The target is bacterial small ribosomal subunit protein bS20.

Target sequence: MAKSKSAIKRHKQSLKRRTRNRHVRSSVRSAIKEVRSALENRNTEEAGKVLSKAASVISRAGSKGVVHRKTVARKVARLSRAVHKAAPGSA

Starting nanobody, numbered sequentially along the chain: QVQLVESGGGLVQAGGSLRLSCAASGIDFEFATMAWYRQDPGKQRALVARIGPVGKTEYDDSVKGRFTISRDNAKNTVHLQMNSLKPEDTAVYYCNADAGFGSVDYWGQGTQVTVSS

The predicted pose of the binder on its target:
């Protein structure tokens, strides 16, 4: 039985959405890894730059509905805490 | 509150093996640099091995090729596999966490390792 035009269109859109979401999730993981790498190398300047980038990537993932809003807030808070503890100037 | 709990120490013959474990709680483990130190009575703690958040390792020259540090971020644990043990490896072994740049280090209570000849 031949599928309808609308069923074929819906299938193509589902595949596109799945691919985009995988890319978005991969970008979030990569951004978090950059923060972890900067902490490992003890590079304070790089940690600040990659924190800002990671917060933007995670926030955009939330706007796209790939990451839940509460998860966005939690991930950004944890990243910020790790980098803030890394900021030496307080003493 | 932060806790680091070591386990796996004990008495072993020279040439034998032990595996130390450290369970961490109260820290953002995936961002921490974890380490094992050891201490003889009356001396300062000395670095044995260190592992960064993405897995970069460093070893004291005296243990290279014999000891392996690893971490399991899903279980918030760090391990030290100690092979080809020698009597000079006898010490109290401490788990250490550096949870960020310039932050206060956290320490476990230590686990005794004794290597008999």
């Amino acid at each position: 039985m031949a599928k309808s035009k609308s069923a074929i269109k819906r299938h193509k859109q589902s595949l596109k959405r799945r691919t985009r979401n995988r890319h978005v999730r991969s970008s979030v993981r990569s951004a978090i890894k950059e923060v972890r790498s900067a902490l490992e190398n003890r590079n304070t300047e790089e940690a600040g730059k990659v924190l800002s980038k990671a917060a933007s990537v995670i926030s955009r993932a939330g706007s796209k509905g790939v990451v839940h809003r509460k998860t966005v807030a939690r991930k950004v808070a944890r990243l910020s805490r790790a980098v803030h503890k890394a900021a030496p100037g307080s003493a | 509150q932060v806790q680091l709990v070591e386990s796996g120490g004990g008495l072993v013959q020279a040439g034998g093996s032990l595996r130390l474990s450290c369970a961490a709680s109260g820290i953002d483990f995936e961002f921490a640099t974890m380490a094992w130190y050891r201490q003889d009575p009356g001396k300062q703690r000395a670095l044995v091995a260190r592992i960064g958040p993405v897995g970069k390792t460093e070893y004291d020259d005296s243990v290279k090729g014999r000891f392996t540090i690893s971490r399991d971020n899903a279980k918030n644990t760090v391990h030290l596999q100690m092979n080809s043990l020698k009597p000079e490896d006898t010490a109290v072994y401490y788990c250490n966490a550096d949870a960020g740049f310039g932050s206060v280090d956290y320490w476990g209570q230590g686990t005794q390792v004794t290597v008999s000849s």

Every structure and binding outcome here comes from computation rather than experiment.

## Candidate 1

True or false: relative to the starting nanobody, Lys56Arg would favor binding.

Prediction: False; it would disfavor binding. In CDR2, Lys56 rests against target Glu40 and makes a backbone hydrogen bond to it. Arginine keeps the positive charge, yet the complex cannot be modelled reliably, so the cause is unclear. The starting nanobody remains the running best.

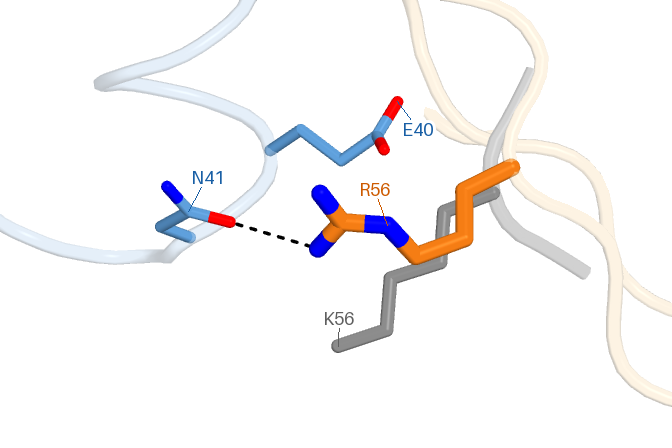
Lys56Arg near target Glu40 and Asn41, with the old side chain gray, the new one orange and target residues blue. Each close-up shows one of several predicted models, with close polar atoms joined by dashes; the text goes by what most predictions agree on, which may be fewer bonds.

## Candidate 2

How does Pro53Lys + Phe101Gly + Gly102Arg fare against the running best?

Prediction: It fares far worse. The binder's Pro53 lies against target Arg36 and Glu40, while its Phe101 covers a target patch including Leu39, Arg42 and Thr44. Losing these rings plausibly costs rigidity and packing, but the variant has no dependable placement and no substitution is isolated.

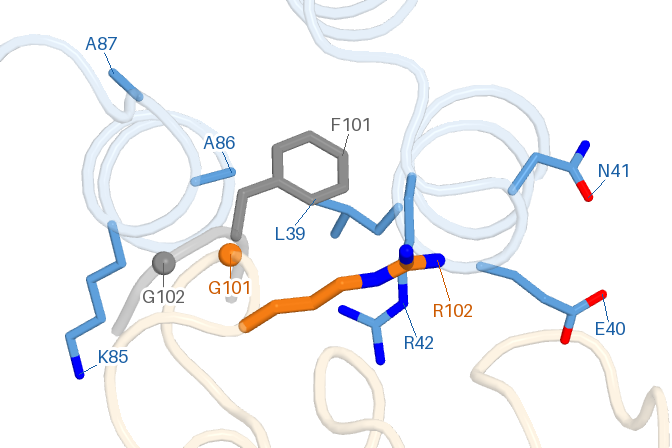
Phe101Gly + Gly102Arg laid onto the earlier pose, near target Leu39, Arg42 and Lys85.

## Candidate 3

Val54Thr: keep or toss, binding-wise?

Prediction: Toss; binding worsens greatly. Val54 in CDR2 sits against target Arg36, Ser37 and Glu40. Threonine has a similar shape but trades a methyl for a hydroxyl, which may lack a partner there. Without a trustworthy model of the variant, that remains a guess.

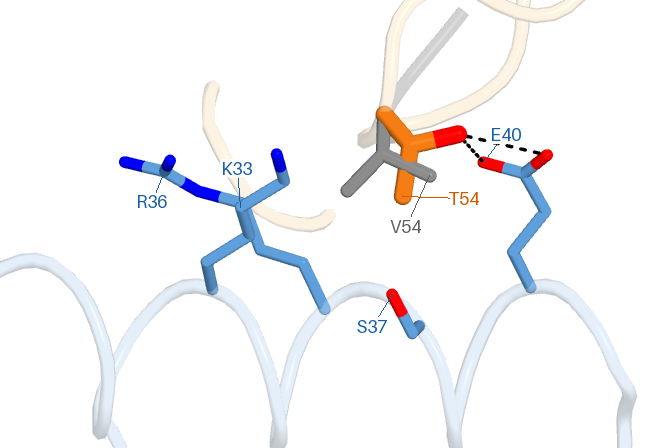
Val54Thr beside target Lys33, Arg36, Ser37 and Glu40.

## Candidate 4

If Phe101Leu were the only difference from the running best, would binding remain the same?

Prediction: No, it would increase. The contacts do not explain why. Phe101 in CDR3 meets target Leu39, Arg42, Asn43, Thr44 and Ala47, with a backbone hydrogen bond to Ala86, whereas the smaller leucine only grazes target Lys85 in this model. The variant becomes the running best.

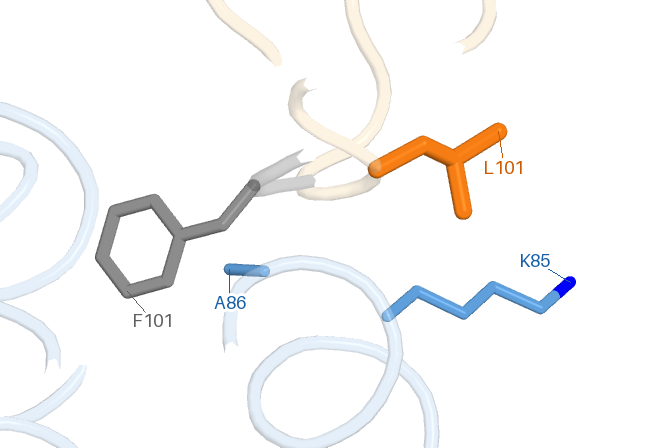
Phe101Leu near target Lys85 and Ala86, with the old binder laid onto the new pose.

## Candidate 5

True or false: relative to the running best, Val54Glu + Gly55Ser + Gly102Arg would favor binding.

Prediction: True. Like valine, the binder's Glu54 lies against target Arg36 and Ser37, but its carboxylate adds salt bridges to Lys33 and Arg36. Binder Ser55 preserves a backbone hydrogen bond to target Glu40, and the new arginine makes only glancing contact.

Target Arg36 also gains a salt bridge to binder Glu30, while losing backbone hydrogen bonds with binder Glu30 and Pro53. Better charge pairing is a plausible explanation, although no substitution is isolated. All three are carried forward.

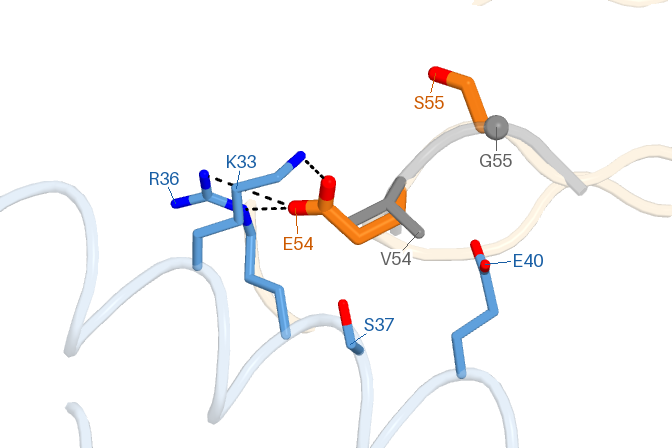
Val54Glu + Gly55Ser beside target Lys33, Arg36, Ser37 and Glu40.

## Candidate 6

How does Gly100Leu compare with the running best?

Prediction: It fares much worse. Gly100 in CDR3 only brushes target Arg42 and Ala82. Leucine might crowd the loop or restrict a backbone shape that glycine permits, but no reliable bound structure emerges to check this.

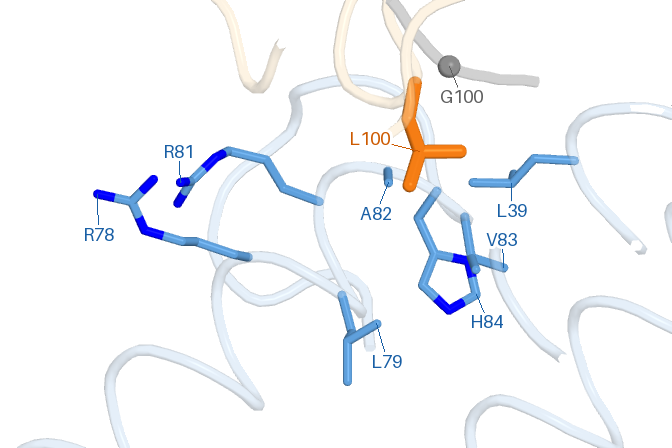
Gly100Leu laid onto the earlier pose, near target Leu39, Leu79, Ala82 and Val83.

## Candidate 7

Asp28Glu: keep or toss?

Prediction: Toss; binding worsens. Either acid at this CDR1 position forms salt bridges with target Arg78 and Arg81. With the longer glutamate, binder Phe31 loses its packing against target Arg78, while binder Glu54 gains packing against target Glu40. The extra length may unsettle CDR1 without improving its charge pairing.

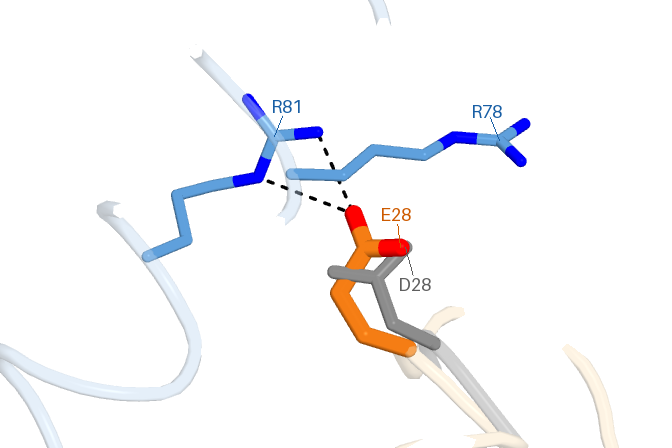
Asp28Glu with target Arg78 and Arg81.

## Candidate 8

If Asp28Glu + Arg50Lys + Ser103Gly were the only changes to the running best, would binding remain the same?

Prediction: No, it would increase. The binder's Glu28 retains the salt bridges to target Arg78 and Arg81, and its positions 50 and 103 make no lasting target contact before or after. Elsewhere, binder Arg102 gains a hydrogen bond to the backbone of target Arg81, and binder Glu54 settles against target Glu40.

Since Asp28Glu alone is unfavorable, the benefit probably depends on one or both of its companions, perhaps through loop shape. All three enter the running best.

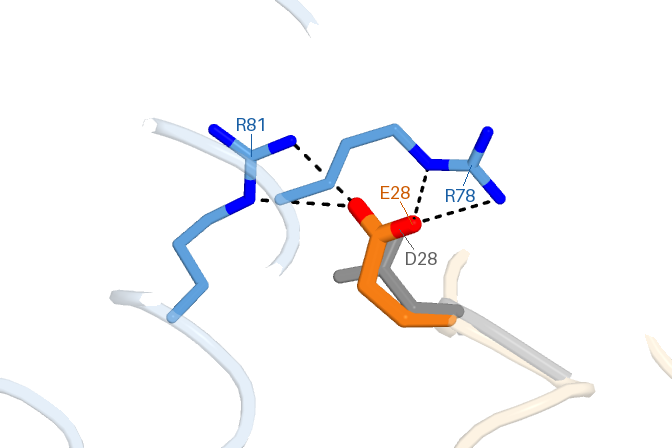
Asp28Glu beside target Arg78 and Arg81.

## Candidate 9

True or false: in this new running best, Gly100Leu would favor binding.

Prediction: False; it would strongly disfavor binding. The binder's Gly100 now makes a backbone hydrogen bond to target Arg42. Leucine again leaves the binder without a convincing placement, consistent with a loop that needs glycine's small size or flexibility.

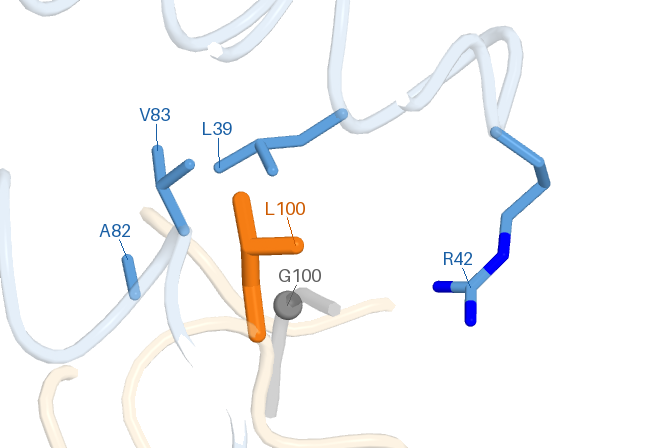
Gly100Leu laid onto the earlier pose, near target Leu39, Arg42, Ala82 and Val83.

## Candidate 10

How does Ala32Val + Lys50Arg + Gly100Leu fare compared with the running best?

Prediction: It fares worse. Binder positions 32 and 50 have no persistent target contact either way. Leu100 fits against target Leu39 and Arg42, and CDR1 and CDR2 gain some packing, but glycine's hydrogen bond is gone. Binder Leu101 also loses its packing against target Arg42 and its backbone bond to Ala82, and binder Glu54 leaves target Ser37. The new contacts apparently do not repay those lost.

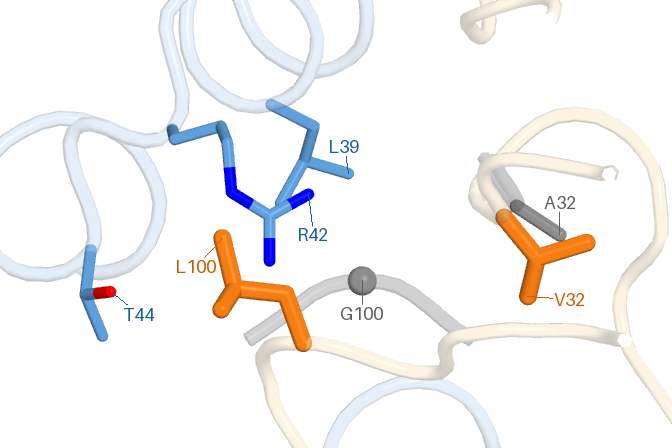
Gly100Leu + Ala32Val near target Leu39, Arg42 and Thr44, with the old binder laid onto the new pose.

## Candidate 11

Leu101Ile: keep or toss, as far as binding goes?

Prediction: Toss; binding worsens sharply. In the running best, Leu101 nestles among target Leu39, Arg42, Thr44 and Val83, and its backbone bonds to that of Ala82. Isoleucine holds none of these contacts, and binder Arg102 loses its hydrogen bond to target Arg81. The isomers are similarly hydrophobic, so branching closer to the backbone is the likely problem.

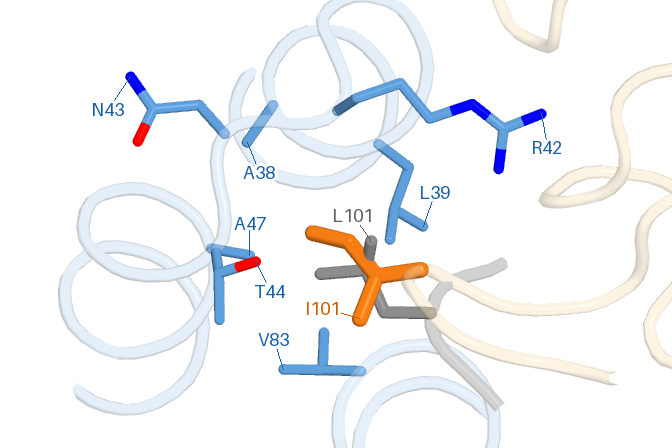
Leu101Ile with target Leu39, Arg42, Thr44 and Val83.

## Candidate 12

If the running best changed only by Thr33Ser + Lys50Arg + Gly100Leu, would binding stay the same?

Prediction: No, it would fall steeply. Binder positions 33 and 50 still have little or no target contact. Leu100 reaches target Leu39 but lacks glycine's hydrogen bond to Arg42. The binder's Leu101 loses target Arg42, its Ser55 loses the bond to target Glu40, and its Phe31 trades target Ala82 for Val35. This suggests a shift across all three loops, with no single cause isolated.

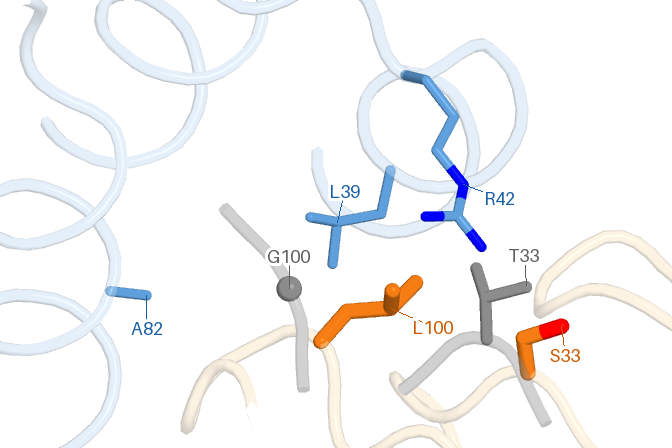
Gly100Leu + Thr33Ser near target Leu39, Arg42 and Ala82.

## Candidate 13

True or false: relative to the running best, Thr33Gln would favor binding.

Prediction: False; it would weaken binding greatly. Both residues at this CDR1 position merely skim target Arg42. Binder Arg102 loses its hydrogen bond to the backbone of target Arg81, which hints at an indirect effect, but the contacts hardly explain so large a drop.

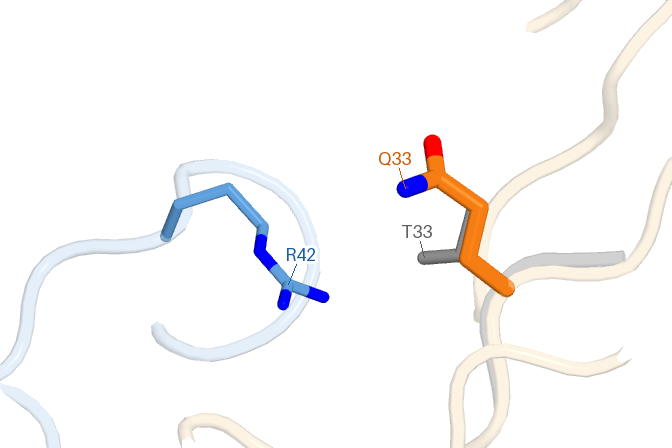
Thr33Gln beside target Arg42.

## Candidate 14

Briefly, how does Phe31Leu fare against the running best?

Prediction: It fares far worse. Phe31 in CDR1 spans a largely hydrophobic patch formed by target Ile32, Arg36, Leu39, Leu79 and Ala82. Leucine keeps most of this but no longer reaches Ile32. Other losses include binder Glu30's salt bridge to target Arg36 and binder Arg102's bond to target Arg81. The larger ring seems to fill the patch and steady the surrounding interface.

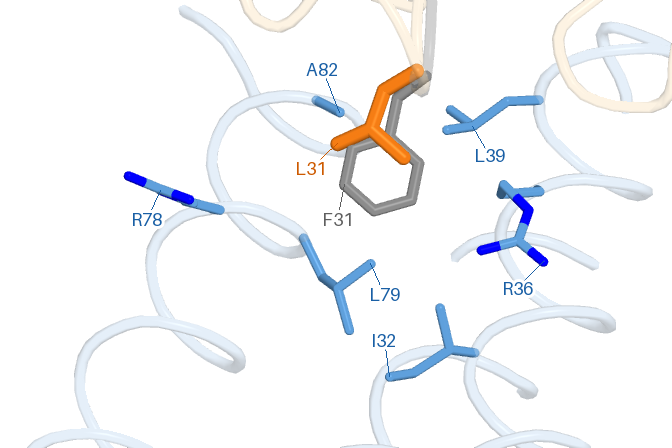
Phe31Leu among target Ile32, Arg36, Leu39, Leu79 and Ala82.

## Candidate 15

Glu30Asp + Lys56Arg + Arg102Met: keep or toss?

Prediction: Toss; binding becomes much weaker. The binder's shorter Asp30 keeps the salt bridge to target Arg78 but loses the one to Arg36. Its Arg56 still leans on target Glu40, without the backbone hydrogen bond. Its Met102 retains packing against target Ala86 but gives up the hydrogen bonds to Arg81 and Ala86. Each substitution removes a polar interaction, so any of them could contribute.

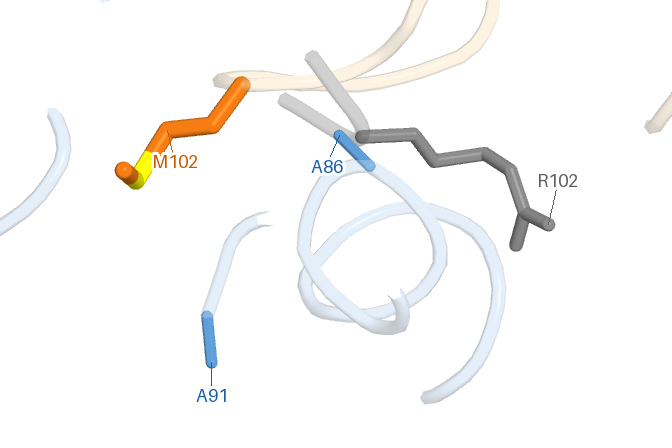
Arg102Met near target Ala86 and Ala91, with the old binder laid onto the new pose.

## Candidate 16

With Glu30Gly + Gly52Phe + Leu101Tyr as the only differences from the running best, would binding be unchanged?

Prediction: No, it would decrease greatly. The binder loses the acid that pairs with target Arg36 and Arg78, gains a bulky ring near target Glu40, and replaces its closely fitted Leu101 with a larger residue. Any of these could hurt, and the modelled complex is too uncertain to distinguish them.

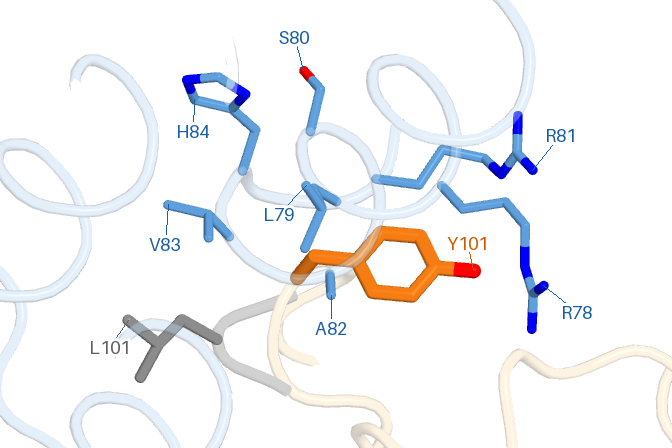
Leu101Tyr laid onto the earlier pose, beside target residues Arg78 through His84.

## Candidate 17

True or false: Phe31Ala would improve binding over the running best.

Prediction: False; binding would be far weaker. Alanine removes the ring that reaches from target Ile32 and Leu39 to Leu79 and Ala82, and no credible bound arrangement is found. Together with Phe31Leu, this suggests that the patch needs a large hydrophobic side chain.

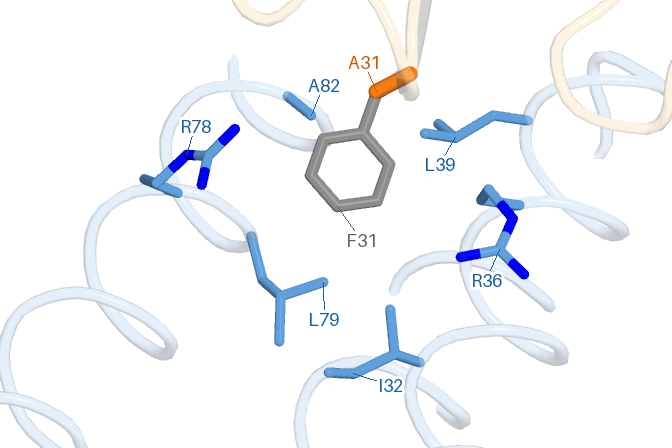
Phe31Ala laid onto the earlier pose, among target Ile32, Arg36, Leu39, Leu79 and Ala82.

## Candidate 18

How does Glu54Val + Leu101Phe + Arg102Tyr compare with the running best?

Prediction: It fares much worse. Valine cannot form binder Glu54's salt bridges to target Lys33 and Arg36, phenylalanine reverses an earlier favorable substitution, and tyrosine replaces the arginine that bonds to target Arg81. The variant's placement is unreliable, so each one's share is unknown.

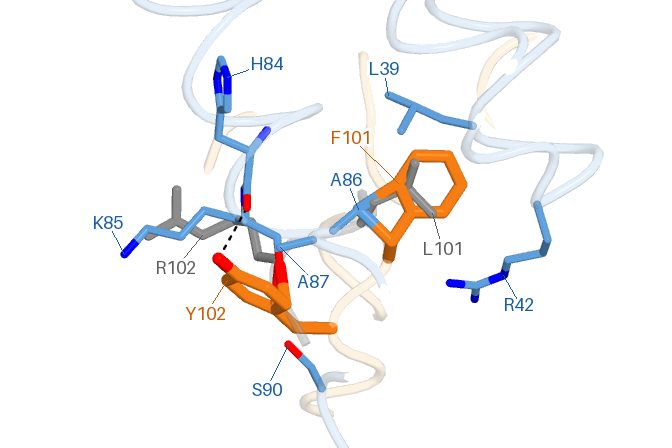
Leu101Phe + Arg102Tyr near target Leu39, Arg42, Lys85 and Ala86.

## The overall best

Candidate 8 is the overall best, carrying Asp28Glu + Arg50Lys + Val54Glu + Gly55Ser + Phe101Leu + Gly102Arg + Ser103Gly. It is predicted to bind far better than the starting nanobody, with moderate confidence in the modelled interface.

Final sequence: QVQLVESGGGLVQAGGSLRLSCAASGIEFEFATMAWYRQDPGKQRALVAKIGPESKTEYDDSVKGRFTISRDNAKNTVHLQMNSLKPEDTAVYYCNADAGLRGVDYWGQGTQVTVSS

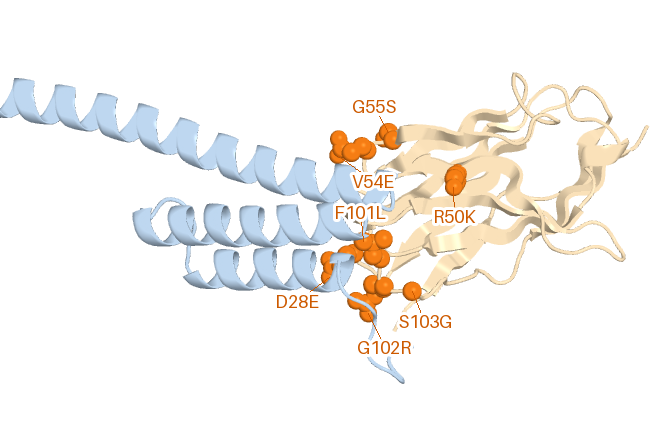
The final complex, with the target pale blue, the binder pale orange and side chains that differ from the start as orange spheres.

## What this target wants

The predictions favor closely fitted hydrophobic anchors at binder positions 31 and 101. Phenylalanine at 31 spans the target's Ile32, Leu39 and Leu79 patch, where leucine and alanine fall short. Leucine at 101 fits beside target Leu39, Thr44 and Val83, and outperforms both phenylalanine and isoleucine.

Around these anchors, the favored design sets acids against the target's basic residues: Glu28 against Arg78 and Arg81 (aspartate also pairs there, and wins the direct comparison), Glu30 against Arg36 and Arg78, Glu54 against Lys33 and Arg36, and Asp98 against Arg42. Binder positions 54 to 56 hold target Glu40 through backbone hydrogen bonds, and binder Arg102 bonds to the target backbone at Arg81 and Ala86. Support for the binder's Glu30, Glu54 and Arg102 comes only from combined substitutions, and its Asp98 is untested.

The predictions also favor keeping the binder's Gly100, Thr33 and Lys56, and avoiding leucine at 100, glutamine at 33, arginine at 56 and threonine at 54. On this surface, even a chemically similar replacement, or one at a lightly contacting position, can carry a large predicted cost.